The starting design is a 66-residue helical minibinder directed at a glutathione S-transferase C-terminal domain-containing protein from Aeromonas. All structures and binding outcomes here are computer predictions, not measurements.

Target sequence: MKVYELRRAPNARRVRMFLAEKGIEMEYQQVDLGAGENLAPATIEMWSRFIEFNLWLPTGMAFRHITGFYKDRERVFPEWGEECKQQAQIWFDKLDARLAEVPYIAGERFTIADILALCTIDFGKVVGLRITPEQLHLQDWHDRVSARSSAQA

Starting design: SMKEELLGQLEEVRQMAENGEVDKYQAQQMILAIVSEATWKLDDADFDEVFPAGFALIDEIFRKYP

Here is the predicted structure of the unmutated complex.
Amino acid sequence: MKVYELRRAPNARRVRMFLAEKGIEMEYQQVDLGAGENLAPATIEMWSRFIEFNLWLPTGMAFRHITGFYKDRERVFPEWGEECKQQAQIWFDKLDARLAEVPYIAGERFTIADILALCTIDFGKVVGLRITPEQLHLQDWHDRVSARSSAQA
Amino acid sequence: SMKEELLGQLEEVRQMAENGEVDKYQAQQMILAIVSEATWKLDDADFDEVFPAGFALIDEIFRKYP
């Protein structure tokens, strides 16, 4: 039940970005952008799952347990929230290292993995998660994906 | 300004809860949406003003309404 509510609570922005990107993709379909897609679906799925379980879920738990946003209906464990925040911070470093090698999280093009990561990283501000000056590749990626029109949806 | 817009939206949620137009759980979800937008629409200084206001409003609403 709590897991189901968590998945349903968050996320008008990630849905809005996805729909806006799908609208952009549909506009360009006649240019054959989808035929012979060069990213393996398994790679996109793998990175999306990495983001969901290692960035999104820990950030959400940090939010709930550090801020007590849902204290009216759940017990709040601040130490667990801080542990989850640390797990999310580790993945900021792992994404920075990944983005030193590829322009987008799943590889050469923007995918749902980038949408999930952008929305999660921005929301992390509520618990003090910030991209650090040492995370140069993550910051560059964040600047690029935030500039997309879908990021304003 | 965007900060003023988001603070105004928080005030609208307060009024809707006072008028019975939304219950406390609906208000909570509306405030989360406002705070979430603040995380990417505002600089850090403006966010630091809006986030505490949203959180304080949730506490107020849950104290006032069963």

The binder rests on its second and third helices. On helix 2, Q28 and Q29 hydrogen-bond to the target's loop from F69 to R73, L32 sits against target F63, F69 and F123, and W40 lies on target R13, D122 and Q152. On helix 3, D44 pairs with target K125 and R130, while F47 and F51 cover target V126. Each trial makes substitutions in the template, the best binder so far, and is compared with it.

Problem 1. Should I expect Q29E to boost binding?

Solution. Yes, a boost is predicted. On helix 2, glutamate keeps the glutamine's hydrogen bond to target Y70 and also packs against that residue. A carboxylate is a good acceptor for a tyrosine hydroxyl, which may explain the gain. Q29E enters the template.

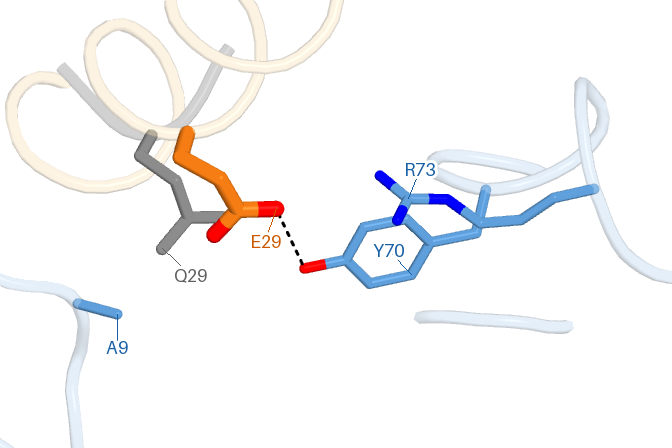
Q29E beside target A9, Y70 and R73, with the old side chain gray, the new one orange and target residues blue. Throughout, dashed lines are the polar contacts of just the one model drawn; the text counts only contacts that most of the models share.

Problem 2. Does E29H weaken or strengthen the binder's predicted grip?

Solution. It is predicted to weaken it. Histidine loses the hydrogen bond and packing with target Y70 and finds no steady partner. Binder Y25 now leans on target R73, apparently too little to compensate. The template keeps E29.

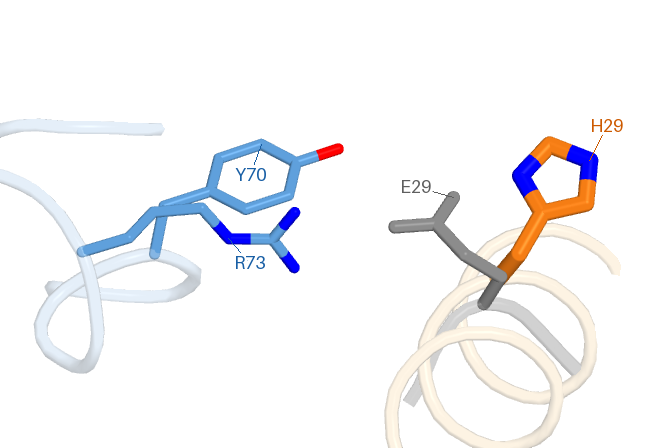
E29H with target Y70 and R73.

Problem 3. Predict the consequence of M16L/Y25D/T39A/W40R for target engagement.

Solution. Probably far weaker engagement. L16 has no steady contact, and D25 pairs with target R73 but lies near the like-charged D72. A39 packs on target K125, giving up threonine's contact with F123 and its backbone hydrogen bond. R40 brings positive charge close to target R13 and R16. Repulsion is a plausible cause, though no substitution is isolated. None is kept.

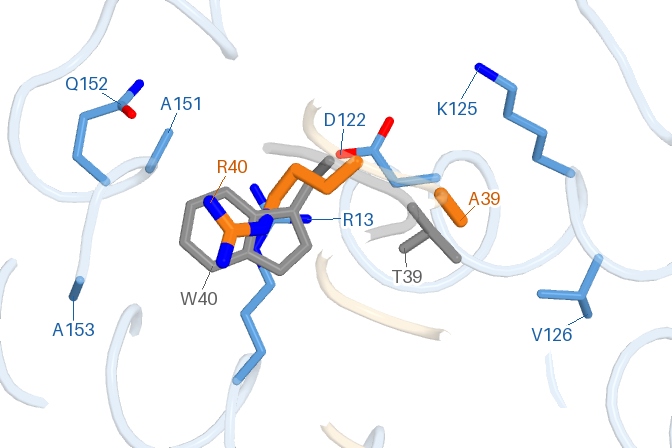
W40R and T39A with target R13, D122, K125 and Q152.

Problem 4. Should E12L/V13I/E29F/S36T be considered a predicted gain-of-binding variant?

Solution. No, it is predicted to lose much of its binding, and cannot be placed reliably on the target. Binder E12 and V13 had no steady contacts, whereas E29 bonded to target Y70 and S36 fitted against target A9, P10 and F123. Phenylalanine cannot supply that hydrogen bond, but any of the substitutions could contribute. The template stands.

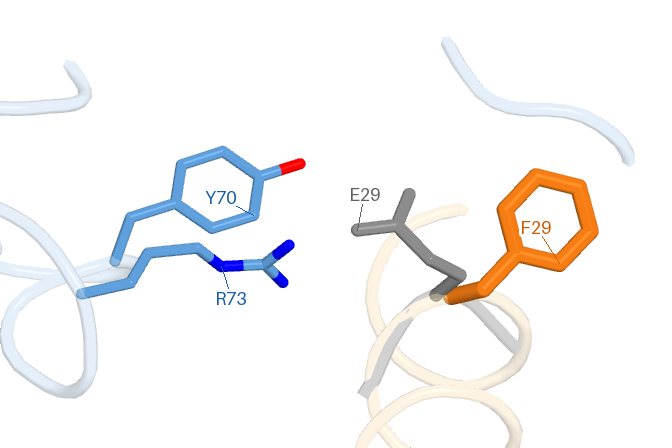
E29F, laid onto the earlier pose, with target Y70 and R73.

Problem 5. Is M16Y/A33F/W40Y/K41E worth synthesizing if my goal is tighter predicted binding?

Solution. No, it is predicted to bind far worse. Y16 and E41 have no steady partners. Y40 stays on target R13 and D122, trading Q152 for a hydrogen bond to R16. F33 loses the alanine's contact with target R8, perhaps because a ring is too large there, though this trial cannot assign blame. All are discarded.

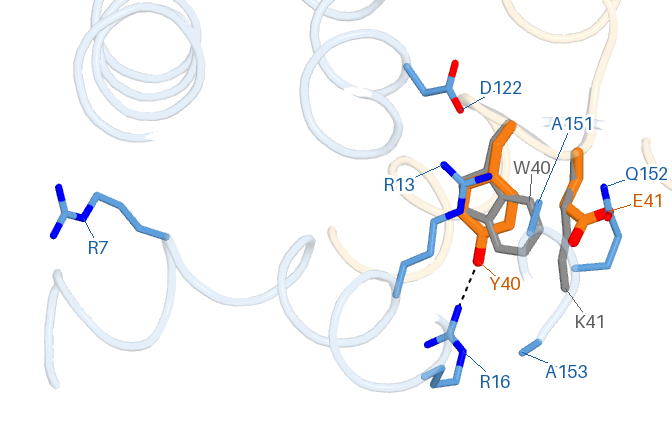
W40Y and K41E with target R13, R16, D122 and Q152.

Problem 6. Should I expect Q28F to boost binding?

Solution. No, expect a steep decline, with no dependable pose. Glutamine hydrogen-bonded to the target's F69 backbone, D72 and R73, and packed on F69 and Y70. A phenyl ring can make none of those bonds, so this template appears to rely on a polar anchor here. Q28 stays.

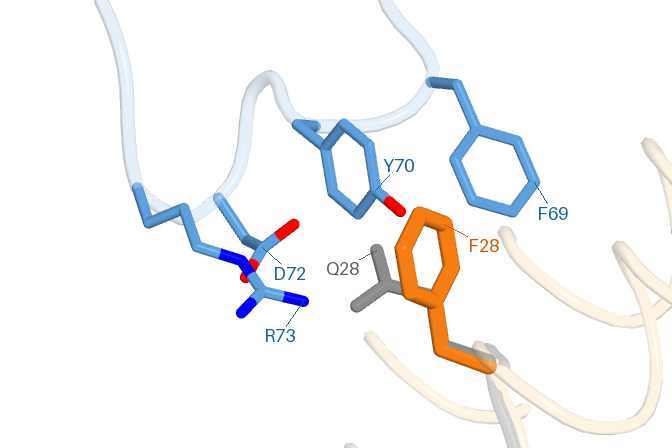
Q28F, laid onto the earlier pose, with target F69, Y70, D72 and R73.

Problem 7. Does W40Y alone weaken or strengthen the modelled grip?

Solution. Neither: the predicted grip is essentially unchanged. Tyrosine retains the packing on target R13, D122 and Q152 and adds hydrogen bonds to R16 and the A153 backbone, which may just offset its smaller ring. The loss in trial 5 therefore probably involves the other substitutions. The template is unchanged.

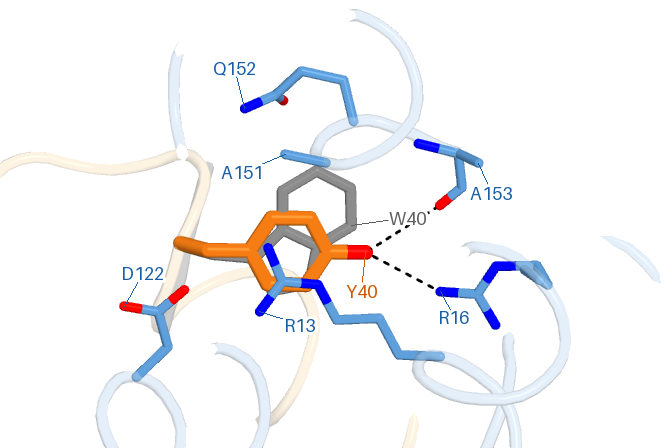
W40Y with target R13, R16, D122, Q152 and A153.

Problem 8. Predict the consequence of F47W for target engagement.

Solution. Probably no change. On helix 3, tryptophan covers target K125 and V126 as phenylalanine did. The backbone hydrogen bond to K125 passes from binder T39 to L42, and binder D44 loses its salt bridge to target R130. The larger ring seems tolerated without advantage, and F47 stays.

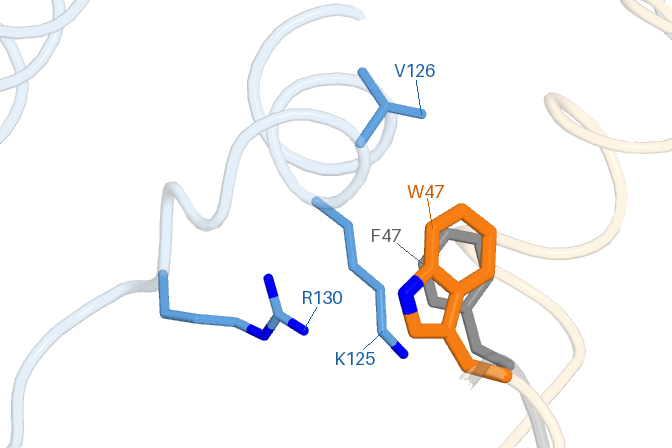
F47W with target K125, V126 and R130.

Problem 9. Should Q9H be considered a predicted gain-of-binding variant?

Solution. No, its predicted effect is neutral. Neither side chain at this helix 1 position holds a steady target contact in this pose, so there is little to gain or lose. Q9 stays.

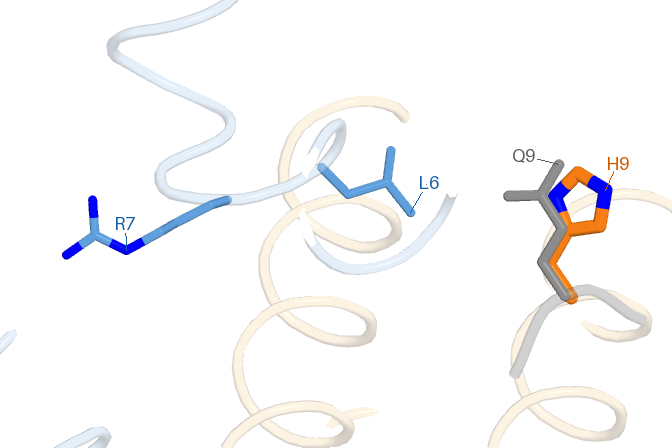
Q9H with target L6 and R7.

Problem 10. Is Q28H/V35A/W40Y/F51N worth synthesizing for tighter predicted binding?

Solution. Yes, it is predicted to bind better, in a shifted pose. H28 leaves glutamine's partners to bond with the target's T67 backbone and pack on G68. A35 packs on target V126, and N51 replaces a ring's packing with a hydrogen bond to that residue's backbone. Y40 bonds to target R16 and Q152. Binder E29 moves from target Y70 to F69, while binder L32 and T39 leave target F123. W40Y was neutral alone, and the credit cannot be divided. All four enter the template.

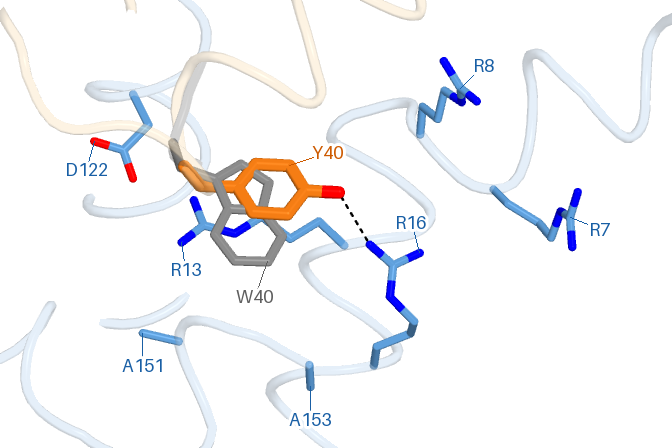
W40Y with target R13, R16, D122 and A153.

Problem 11. Should I expect F62R to boost binding?

Solution. Yes, a boost is expected. Phenylalanine, late in helix 3, only packed on target K71. Arginine keeps that contact and adds a salt bridge to target D72 and a hydrogen bond to the F69 backbone, which seem to outweigh the like charge of K71. Binder K24 also pairs with D72, H28 moves onto target F69, and L32 returns to target F123. F62R is carried forward.

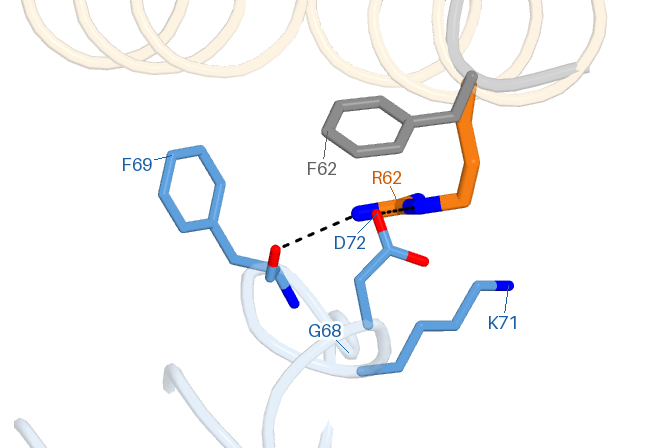
F62R, with the old binder laid onto the new pose, beside target F69, K71 and D72.

Problem 12. Does I34D weaken or strengthen the computed grip?

Solution. Neither, according to the prediction. Isoleucine only grazes target R8 from helix 2, and aspartate makes no steady contact. An acid near an arginine is evidently no guarantee of a salt bridge. I34 stays.

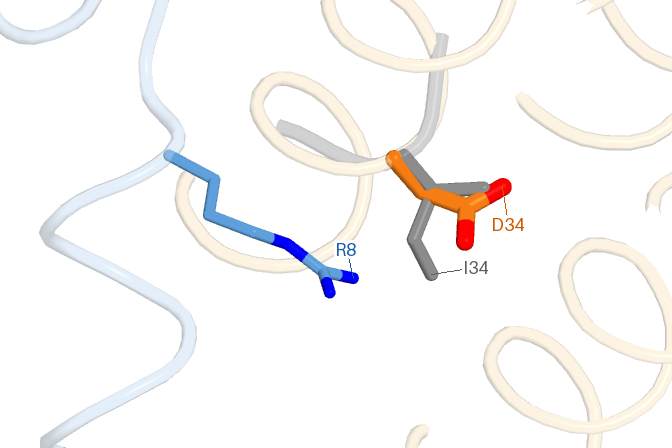
I34D with target R8.

Problem 13. Predict the consequence of S36D for target engagement.

Solution. Probably no change. Aspartate sits against target P10 and F123, just as serine does. This helix 2 site seems to accept another short side chain, but the charge finds no partner. S36 stays.

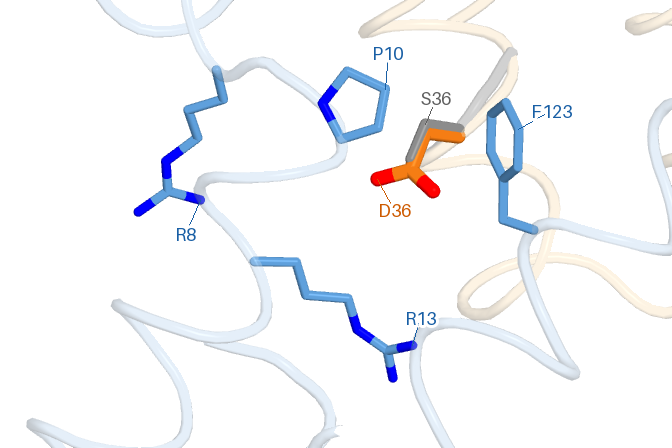
S36D with target R8, P10, R13 and F123.

Problem 14. Should D44Y be considered a predicted gain-of-binding variant?

Solution. No, a large loss of binding is predicted. Aspartate's salt bridges to target K125 and R130 become mere packing contacts. Binder Y40 also loses target Q152, and binder S36 leaves target F123 for the R8 backbone. This basic patch probably needs an opposite charge more than a ring. D44 stays.

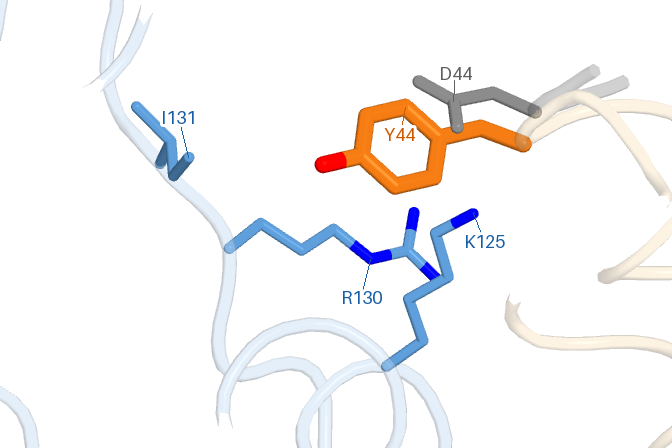
D44Y with target K125, R130 and I131.

Problem 15. Is L32Y worth synthesizing for tighter predicted binding?

Solution. No, it is predicted to bind worse. Tyrosine keeps leucine's contacts with target P10, F63, F69 and F123 and even reaches A9, but binder F55 loses target F63. A bulkier, more polar side chain may fit this hydrophobic patch poorly despite touching more of it. L32 stays.

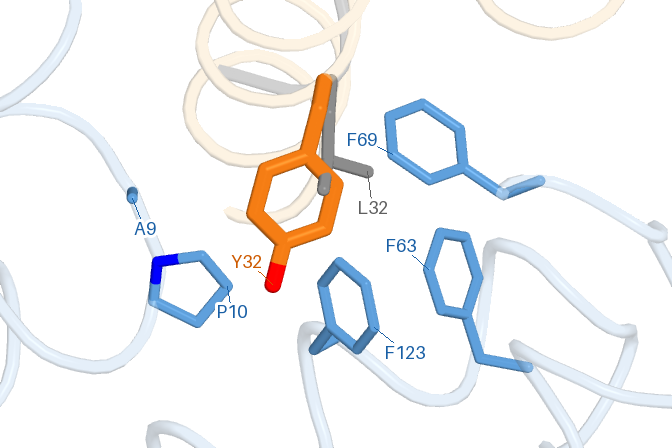
L32Y with target A9, P10, F63, F69 and F123.

Problem 16. Should I expect A35V to boost binding?

Solution. Yes, a boost is predicted. In the current template alanine has no steady contact, and the restored valine only brushes target V126. It may fill a little space, but the contacts do not really explain the gain. Valine returns to the template, a reminder that a successful group can contain an unhelpful substitution.

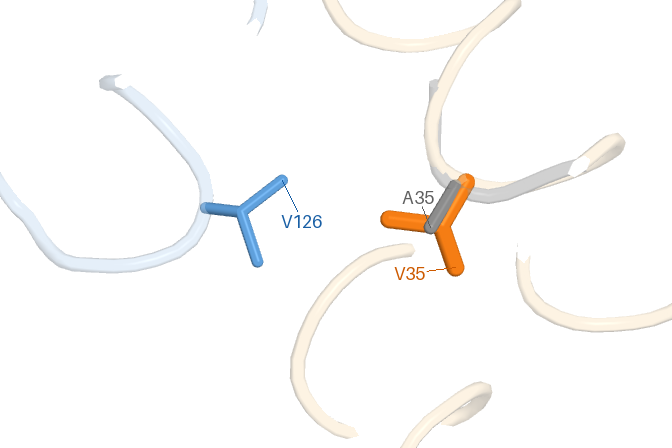
A35V with target V126.

Problem 17. Does H28F/S36D/E37Y/Y40E weaken or strengthen the modelled grip?

Solution. It is predicted to weaken it. F28 packs on target F69 as histidine did, and D36 keeps F123 but loses P10. Y37 trades a salt bridge with target R8 for packing on V3 and R8. E40 pairs with target R13 and R16 but gives up D122 and Q152, and binder D44 loses target K125. S36D was neutral alone, and the others cannot be separated. None is kept.

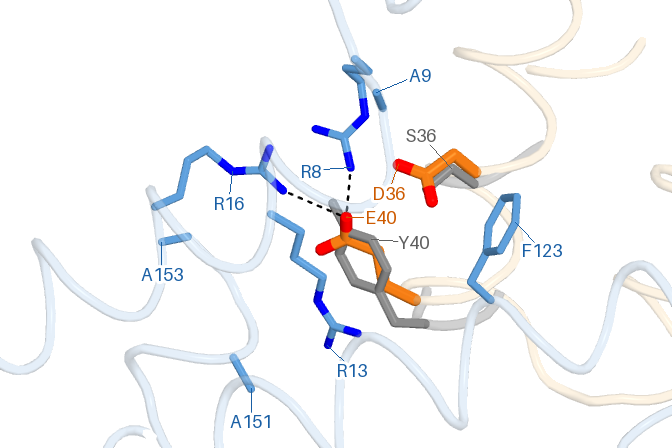
Y40E and S36D with target R8, R13, R16 and F123.

Problem 18. Predict the consequence of Y40I for target engagement.

Solution. Probably no change. Isoleucine keeps only the packing on target R13, losing D122, R16 and Q152, and binder D44 again loses target K125. Since tryptophan, tyrosine and isoleucine fare similarly, covering R13 with an uncharged side chain may matter more than hydrogen bonding. Y40 stays.

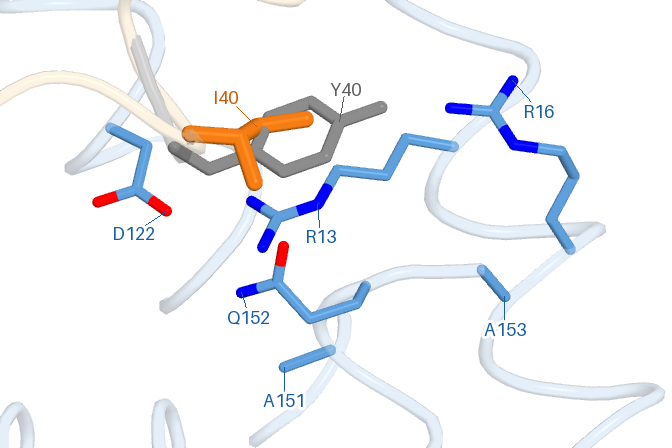
Y40I with target R13, R16, D122 and Q152.

Problem 19. Should H28Q/E29Q/S36A/R62F be considered a predicted gain-of-binding variant?

Solution. No, predicted binding is about the same. Q28 regains hydrogen bonds to target R73 and the F69 backbone, Q29 only skims F69 and Y70, and A36 sits where serine did. F62 packs on target D72, which loses its salt bridges to binder positions 24 and 62, while binder D59 pairs with target K71. One set of polar contacts may be substituting for another. The template stands.

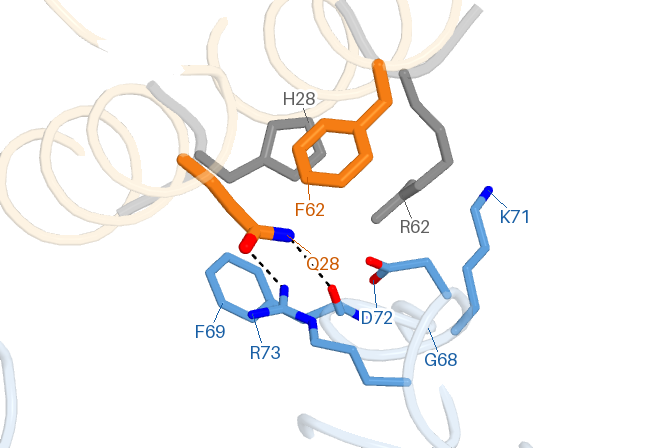
R62F and H28Q with target F69, K71, D72 and R73.

The best design is the template from trial 16, carrying Q28H/Q29E/W40Y/F51N/F62R. It is predicted to bind far better than the starting design, with a confidently modelled interface.

Final design: SMKEELLGQLEEVRQMAENGEVDKYQAHEMILAIVSEATYKLDDADFDEVNPAGFALIDEIRRKYP

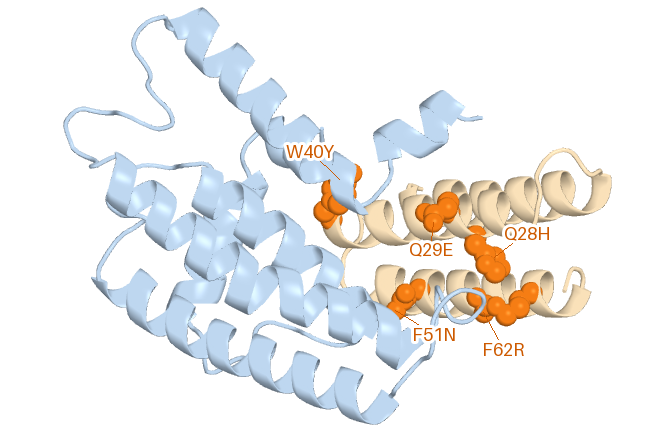
The final complex, with the target pale blue, the binder pale orange and side chains that differ from the start as orange spheres.

For this target, the predictions favor a hydrophobic center with well-matched polar edges. Binder L32, F55 and I58 together cover the patch around target F63, F69 and F123, and leucine is preferred to tyrosine at 32. Binder position 36 accepts short side chains, 35 prefers valine to alanine, and 47 takes either phenylalanine or tryptophan against target K125 and V126.

Along the target's loop, the predictions favor glutamate over glutamine or histidine at binder position 29, as tested in the original pose, and histidine or glutamine at 28. Arginine at binder position 62 suits target D72, though other polar arrangements may serve as well. At the opposite edge, binder position 44 needs its acid facing target K125 and R130, and position 40 does well with a sizeable uncharged side chain on target R13.

The substitutions to avoid are phenylalanine at 28 and tyrosine at 44, each in place of a polar anchor, and, less certainly, charge at 40 or bulk at 33, which were tried only in combination.